# Changing a two-helix minibinder against ThsB'

The binder covers a largely helical patch of the bacterial protein ThsB', a probable 3' cyclic ADP-D-ribose synthase. Aliphatic and aromatic side chains make up much of this surface, with acidic and polar groups among them and loops alongside.

Target: MTLFTENDLLNNSYKSIQKSYHFSENQAAKNILEQAYKNYDKNKIYDIFLSHSFLDARKILGLKNYIEGLGYSVYVDWIEDKQLDRSKVSKETAGILRERMQSCKSLFFAISENSDHSLWMPWELGYFDGIKQKVAILPVLKSSYDDSYNGQEYLGLYPYVAKGTIINSTQEEIWIHSSQKQYVRFRNWLQQN

Starting binder: QSLREMMQEFFFRYRAEARKEIRKEFEENPGLSDEERREARRKIKIKYFDKHFDELFERVEKQ

Modelled complex:
Amino acid sequence: MTLFTENDLLNNSYKSIQKSYHFSENQAAKNILEQAYKNYDKNKIYDIFLSHSFLDARKILGLKNYIEGLGYSVYVDWIEDKQLDRSKVSKETAGILRERMQSCKSLFFAISENSDHSLWMPWELGYFDGIKQKVAILPVLKSSYDDSYNGQEYLGLYPYVAKGTIINSTQEEIWIHSSQKQYVRFRNWLQQN
Amino acid sequence: QSLREMMQEFFFRYRAEARKEIRKEFEENPGLSDEERREARRKIKIKYFDKHFDELFERVEKQ
Repeated sequence: MTLFTENDLLNNSYKSIQKSYHFSENQAAKNILEQAYKNYDKNKIYDIFLSHSFLDARKILGLKNYIEGLGYSVYVDWIEDKQLDRSKVSKETAGILRERMQSCKSLFFAISENSDHSLWMPWELGYFDGIKQKVAILPVLKSSYDDSYNGQEYLGLYPYVAKGTIINSTQEEIWIHSSQKQYVRFRNWLQQN
Repeated sequence: QSLREMMQEFFFRYRAEARKEIRKEFEENPGLSDEERREARRKIKIKYFDKHFDELFERVEKQ
């Protein structure tokens, strides 16, 4: 089992970004994510509510592409840049998030362990844990050589997501770890009570 | 006290208090169905989440 790296995410973003002389790669990723957000289907049940902190649009898109490539549906939390407004948890925004979370089976919070945190993080993690309990941290390492995930502070209160192949296969899967040695397939984790 | 420290206290306290009440609820009501247990857990977790998040939000606003 390995953790996601920033390079993994960037490489997966290029699967959907089209080169354009009008937009940078980051702006192209933002446009794709904004379009996906506008195409939200209120009648669909998504496998994952993907929340994030301090990851740029290319990395978020790369993560979305990877997980969807495994056959899971992903709702990306793309309601304005909450990372810059850490003191505002508005009733209106919280209401939108509550509605969107009801349509999702689980929540992944993608974060680098050493980045800053926003006030939205405890709200999203705590609320989703309260209504559905299927909450996991998705650690993103800067590199596999020089970085690690230790589950420090409140991050260690939740299981974490890793990637790996199914035994005797080249088929990729995502895995939910309660510890380094204790893990289950994501689809089986969703069915646990 | 830093935002990260206040968030750590928030996560620790609401979950610990909720877990304690959930355990008591199930011990006092051993005949609950699986669905009744899930609903009780949901209500208790949200109760303590709301309580402690209001306190966290107020502390952050004072800074």

All structures and outcomes here come from computation, and none was measured in an experiment. Residue numbers up to 63 refer to the binder, and every higher number refers to the target. Each candidate is made from and compared with the baseline, the best design so far.

## Candidate 1

Problem: What follows from changing phenylalanine 11 to lysine and arginine 15 to histidine, both in the first helix?

Solution: Predicted affinity falls. In the baseline, Phe11 sits among the target's Pro122, Leu125, Tyr154, Leu157 and Tyr158, while Arg15 forms a salt bridge with Asp129. The candidate cannot be placed reliably, but a charge in that hydrophobic patch and a weakened salt bridge are both plausible costs.

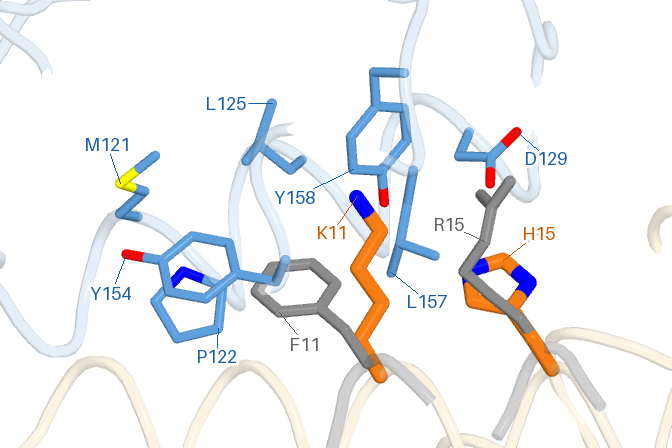
Phenylalanine 11 to lysine and arginine 15 to histidine near Leu125, Asp129 and Tyr154, with old side chains gray, new ones orange and target residues blue. These views use one predicted model apiece and draw its polar contacts as dashes; the text follows the consensus of the predictions, so the two can differ.

## Candidate 2

Problem: Does changing leucine 3 to methionine, near the start of the first helix, matter?

Solution: Predicted affinity holds about level, though the candidate's placement is uncertain. Leu3 only grazes the target's His117, so a similarly sized hydrophobic residue may serve equally well.

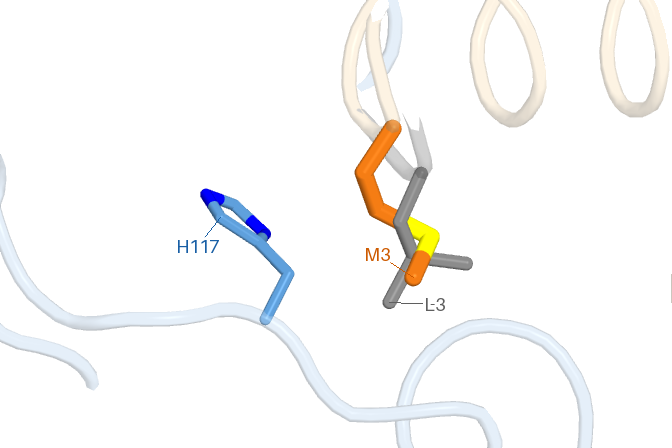
Leucine 3 to methionine, beside the target's His117.

## Candidate 3

Problem: How does the binder fare with phenylalanine 10 to leucine and, in the second helix, arginine 38 to glutamine?

Solution: It is less likely to bind, by the model, and has no dependable pose. Baseline Phe10 rests on the target's Pro122, whereas Arg38 merely brushes Asn193. Losing an aromatic ring against proline seems the likelier cost, but neither change is tested alone.

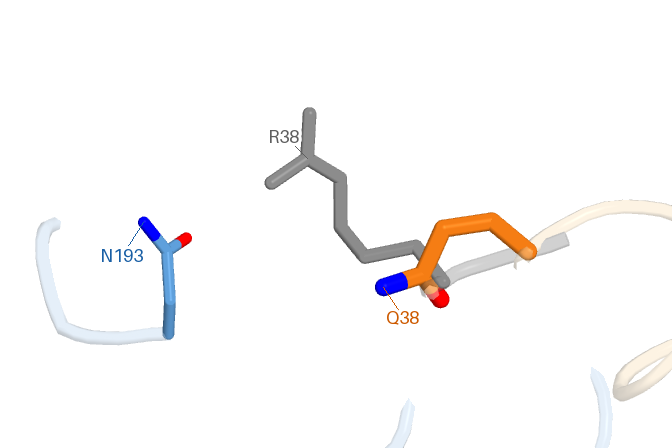
Arginine 38 to glutamine, with the target's Asn193.

## Candidate 4

Problem: What about leucine 3 to alanine?

Solution: Predicted affinity drops, and the binding geometry is unresolved. The faint contact between Leu3 and the target's His117 hardly explains this. Since methionine is tolerated, some hydrophobic bulk here may be useful.

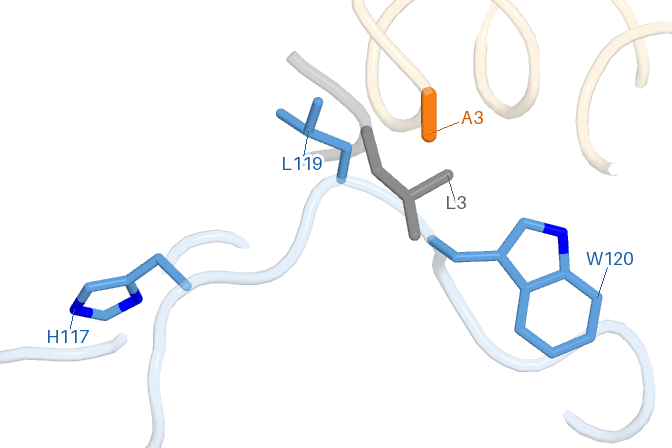
Leucine 3 to alanine, near the target's His117, Leu119 and Trp120.

## Candidate 5

Problem: What happens when phenylalanine 10 to leucine accompanies phenylalanine 53 to arginine, in the second helix?

Solution: By the model, this candidate is less likely to bind. The changes remove the rings that meet the target's Pro122 (Phe10) and its Val89 and Trp123 (Phe53). No trustworthy pose emerges, but arginine's charge probably suits those nonpolar neighbors poorly.

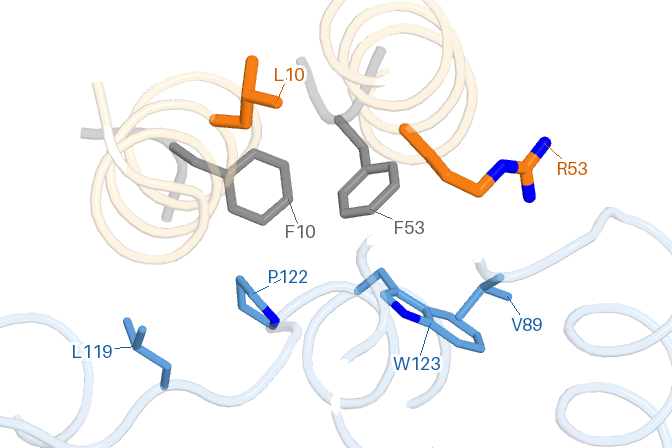
Phenylalanine 10 to leucine and phenylalanine 53 to arginine, around the target's Val89, Pro122 and Trp123.

## Candidate 6

Problem: What is the effect of glutamine 8 to leucine with tyrosine 14 to phenylalanine, both in the first helix?

Solution: Predicted affinity rises sharply, making this the baseline. Gln8 lay against the target's Glu153 and Tyr154, hydrogen bonding to the latter's backbone; Leu8 meets Pro122 and Tyr154. Phe14 settles onto Gly126, which tyrosine only skimmed. The binder shifts, bringing Met7 and Phe10 against Trp123 and breaking Arg4's salt bridge with Glu153. Both changes remove polar groups, which may allow closer nonpolar packing, but their shares cannot be separated.

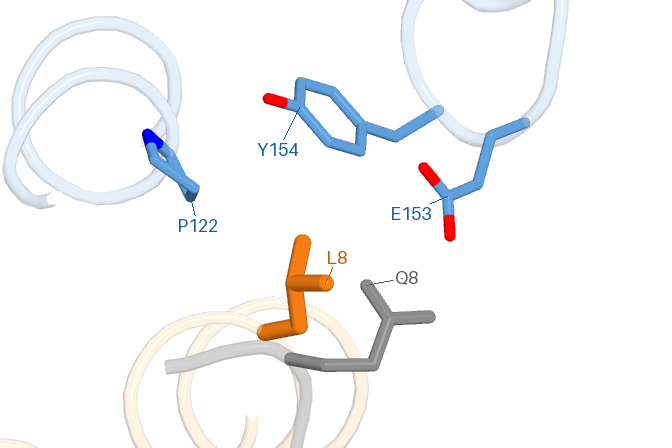
Glutamine 8 to leucine, with the target's Pro122, Glu153 and Tyr154.

## Candidate 7

Problem: One arginine changes in each helix, arginine 4 to glutamine and arginine 42 to methionine. What results?

Solution: The candidate is much less likely to bind, by the model, and cannot be positioned with confidence. In the baseline, Arg4 has only glancing contact with the target's His117, Leu119 and Glu153, while Arg42 leans on Ile131. These modest contacts do not account for so large a loss.

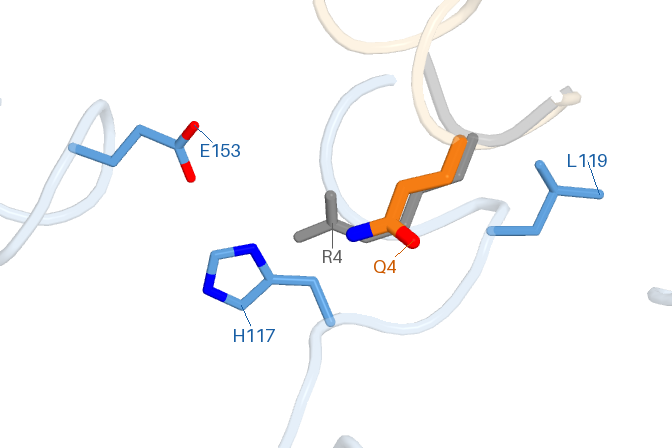
Arginine 4 to glutamine, near the target's His117, Leu119 and Glu153.

## Candidate 8

Problem: Suppose arginine 4 to glutamine is paired instead with phenylalanine 12 to arginine, also in the first helix?

Solution: Predicted affinity rises, and both changes carry forward. The pose moves, and Gln4 now lies against the target's His117 and hydrogen bonds to Glu153. Position 12 gives up packing with Tyr154 for a light touch on Leu157, so it may be exposed enough to suit a charge. The contrast with candidate 7 casts suspicion on Met42, although Arg12 could be compensating here.

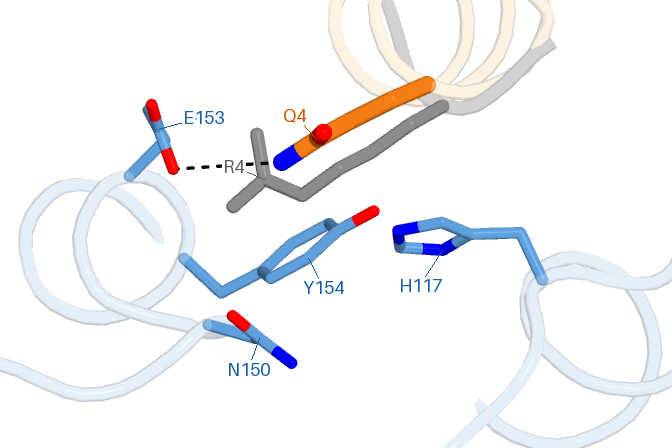
Arginine 4 to glutamine, among the target's His117, Glu153 and Tyr154.

## Candidate 9

Problem: What does methionine 7 to serine do in the first helix?

Solution: The binder becomes more likely to bind, by the model, so Ser7 joins the baseline. Methionine contacted the target's His117, Met121 and Pro122; serine keeps only Pro122. Gln4 loses its hold on His117 and Glu153, but Leu3 gains Ser118, Phe11 gains Met121 and Phe53 gains Leu119. A smaller side chain may let its neighbors seat more closely.

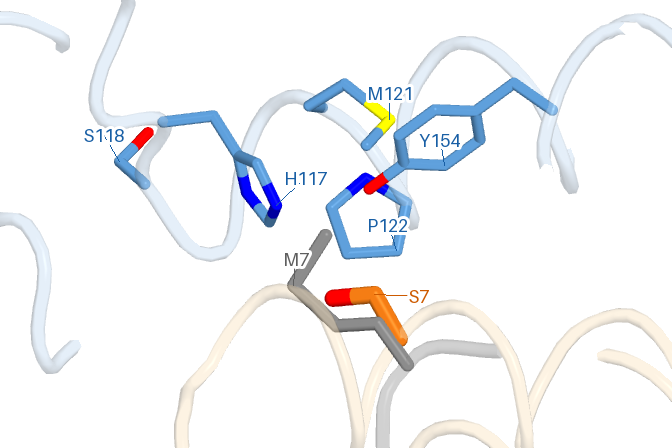
Methionine 7 to serine, facing the target's His117, Met121 and Pro122.

## Candidate 10

Problem: How do phenylalanine 11 to methionine and phenylalanine 57 to aspartate, late in the second helix, play out?

Solution: Predicted affinity is essentially unchanged, and the baseline stands. Met11 stays in the target's hydrophobic patch, exchanging Met121 and Tyr154 for Gly126 and Leu157. Asp57 retains little of phenylalanine's contact with Leu119. Neither ring appears essential, though a gain could be masking a loss.

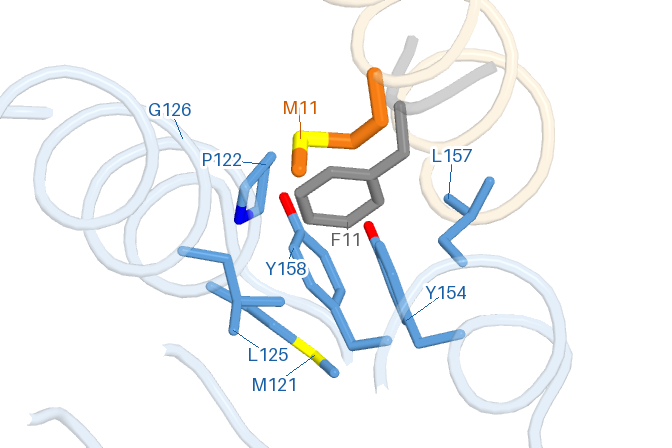
Phenylalanine 11 to methionine, with the target's Pro122, Leu125 and Leu157.

## Candidate 11

Problem: What comes of phenylalanine 11 to leucine together with isoleucine 46 to leucine, in the second helix?

Solution: Predicted affinity climbs, giving a new baseline. Leu11 fits against the target's Leu125 and Leu157, a narrower footprint than phenylalanine's. Leu46 keeps isoleucine's partners, Tyr127, Gly130 and Ile131, and Gln4 regains His117 and Glu153. Leucine's shape may fit either site better, and it generally favors helices more than isoleucine does.

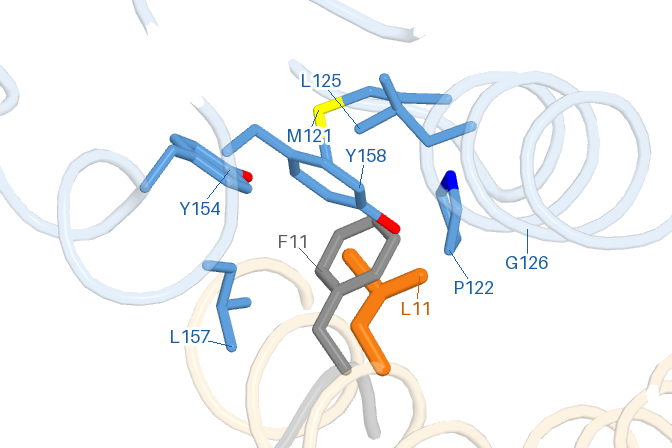
Phenylalanine 11 to leucine, beside the target's Leu125, Tyr154 and Leu157.

## Candidate 12

Problem: Do arginine 12 to glutamine and phenylalanine 57 to leucine make a difference?

Solution: By the model, the candidate is about as likely to bind as the baseline, which is retained. Position 12 still meets the target's Leu157, and position 57 still meets Leu119. Apparently neither contact needs the former charge or ring.

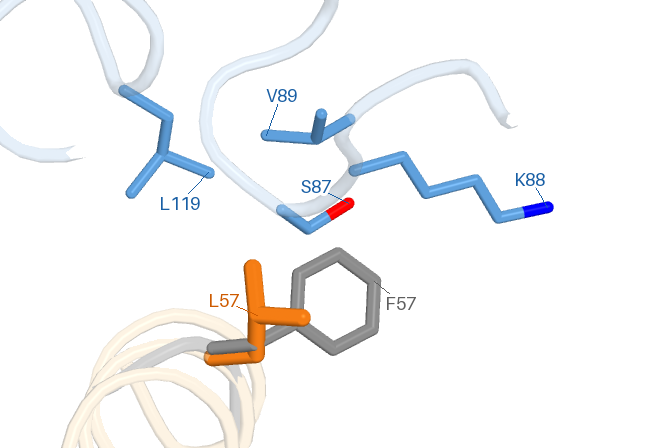
Phenylalanine 57 to leucine, near the target's Val89 and Leu119.

## Candidate 13

Problem: Each helix receives an aromatic residue, through arginine 15 to tyrosine and lysine 45 to phenylalanine. What is the result?

Solution: Predicted affinity falls steeply. Both original residues form salt bridges with the target's Asp129. Tyr15 hydrogen bonds to Asp129 and Tyr158, and Phe45 lies over Asp129 and Gly130, but neither is charged. The binder shifts, and a new salt bridge from Asp50 to the target's Arg98 does not rescue it. Asp129 probably needs positive partners.

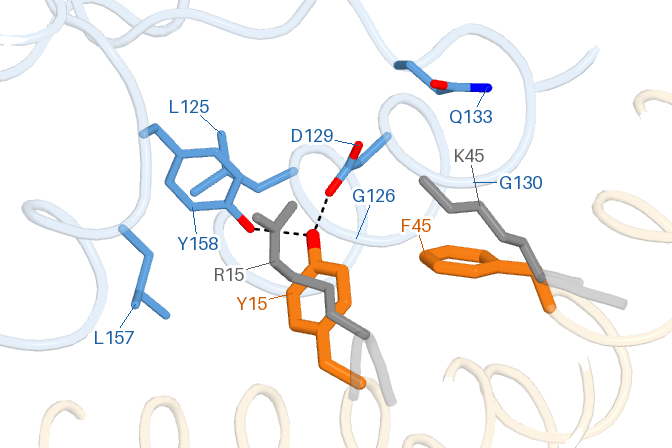
Arginine 15 to tyrosine and lysine 45 to phenylalanine, around the target's Asp129, Gly130 and Tyr158.

## Candidate 14

Problem: How does the binder respond to leucine 8 to phenylalanine?

Solution: Predicted affinity stays much the same, so Leu8 remains. Phe8 keeps the target's Glu153 and Tyr154 and reaches Leu157, but Leu11 loses Leu157. The larger ring seems just to take over a neighbor's contact.

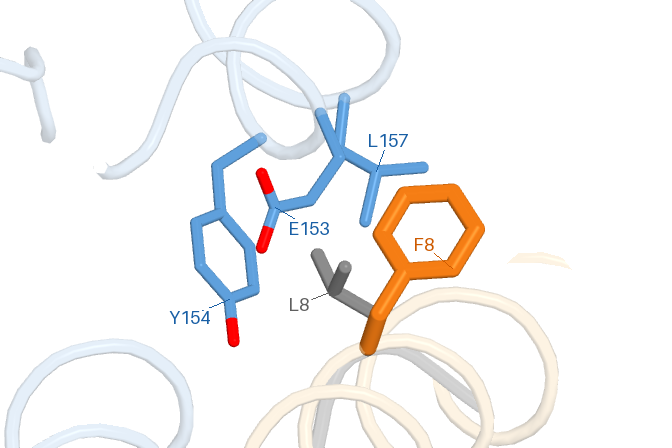
Leucine 8 to phenylalanine, with the target's Glu153, Tyr154 and Leu157.

## Candidate 15

Problem: What about arginine 15 to tryptophan with arginine 41 to serine, in the second helix?

Solution: This candidate is far less likely to bind, by the model. Trp15 hydrogen bonds to the target's Asp129 but lacks arginine's salt bridge, its bond to the Leu157 backbone and its contact with Tyr158. Ser41 scarcely reaches Gln133, where Arg41 rested. Every replacement of Arg15 accompanies a loss, suggesting its charge and reach matter, though none is tested alone.

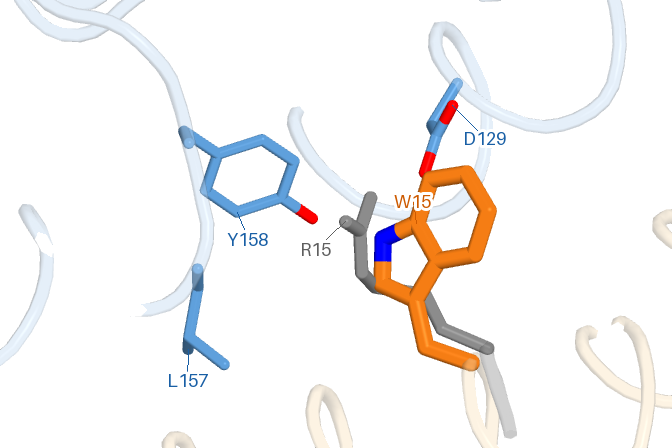
Arginine 15 to tryptophan, near the target's Asp129, Leu157 and Tyr158.

## Candidate 16

Problem: Where do phenylalanine 14 to arginine and arginine 42 to alanine lead?

Solution: Predicted affinity plunges, and no convincing pose is found. Baseline Phe14 covers the target's Gly126 and Asp129. Glycine leaves a flat stretch of helix exposed, which plausibly suits a ring better than a flexible, charged chain. Arg42 only skirts Gly130 and Ile131, yet its removal again coincides with a large loss.

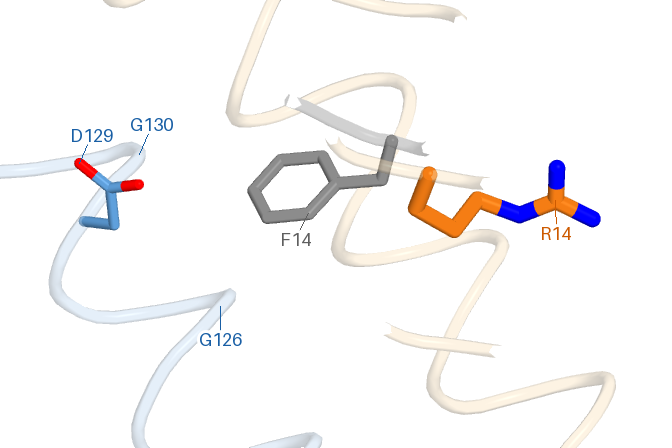
Phenylalanine 14 to arginine, over the target's Gly126, Asp129 and Gly130.

## Candidate 17

Problem: Two side chains grow, with leucine 3 to tryptophan and phenylalanine 10 to tyrosine. What follows?

Solution: By the model, the binder is much less likely to bind. Trp3 keeps the target's Leu119 but loses His117 and Ser118. Tyr10 makes no lasting target contact, where phenylalanine met Pro122. Phe53 and Leu56 also come away from Leu119, suggesting that added bulk or the new hydroxyl disturbs packing across both helices.

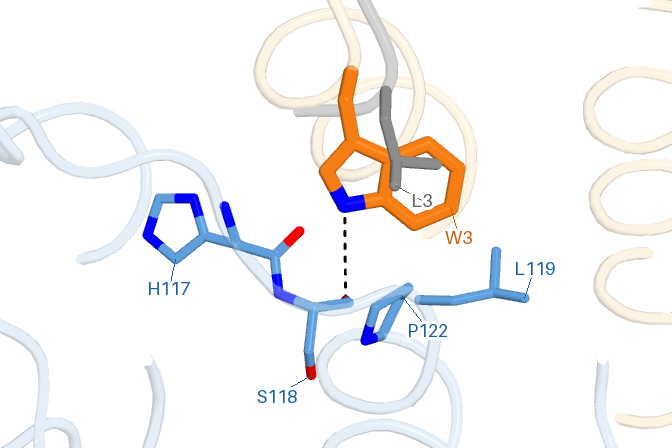
Leucine 3 to tryptophan, by the target's His117, Ser118 and Leu119.

## Candidate 18

Problem: What is the effect of leucine 46 to tyrosine with phenylalanine 53 to serine?

Solution: Predicted affinity falls a long way. Tyr46 keeps leucine's partners on the target, Tyr127, Gly130 and Ile131. Ser53 hydrogen bonds to Trp123 but abandons phenylalanine's packing with Val89, Leu119, Pro122 and Trp123. That emptied hydrophobic site is the likelier cause, although Tyr46 may contribute.

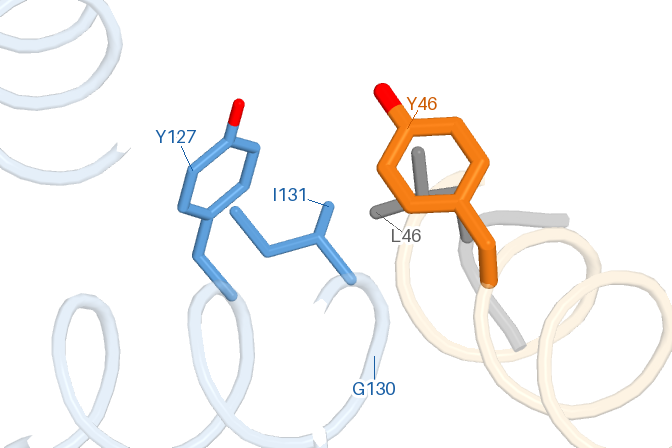
Leucine 46 to tyrosine, against the target's Tyr127, Gly130 and Ile131.

## The resulting design

Candidate 11 is the best overall, with a confidently modelled interface and a predicted affinity far above that of the starting binder. It carries Gln4, Ser7, Leu8, Leu11, Arg12, Phe14 and Leu46.

Final binder: QSLQEMSLEFLRRFRAEARKEIRKEFEENPGLSDEERREARRKIKLKYFDKHFDELFERVEKQ

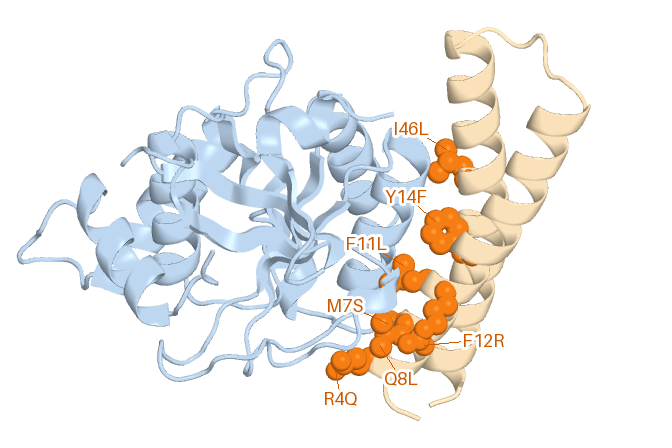
The whole final complex, with the target pale blue, the binder pale orange and side chains that differ from the start as orange spheres.

## What this target wants

The predictions favor a nonpolar face spanning both binder helices. Phe10 covers the target's Pro122, Phe14 covers Gly126, and Phe53 fills the site around Val89, Leu119 and Trp123. Phe49, Leu56 and Val60 extend this face but are never varied. Medium-sized hydrophobic residues suit positions 3, 8, 11 and 46, while small serine is preferred to methionine at position 7.

The favored polar contacts are salt bridges from Arg15 and Lys45 to the target's Asp129, and hydrogen bonds from Gln4 to His117 and Glu153. Positions 12 and 57 appear tolerant.

The predictions argue against charged or small polar residues at positions 11, 14 and 53, aromatic replacements for Asp129's partners, alanine or tryptophan at position 3, and replacing Phe10 or Arg42. Most of these warnings rest on paired changes, so the blame on any single residue remains an inference.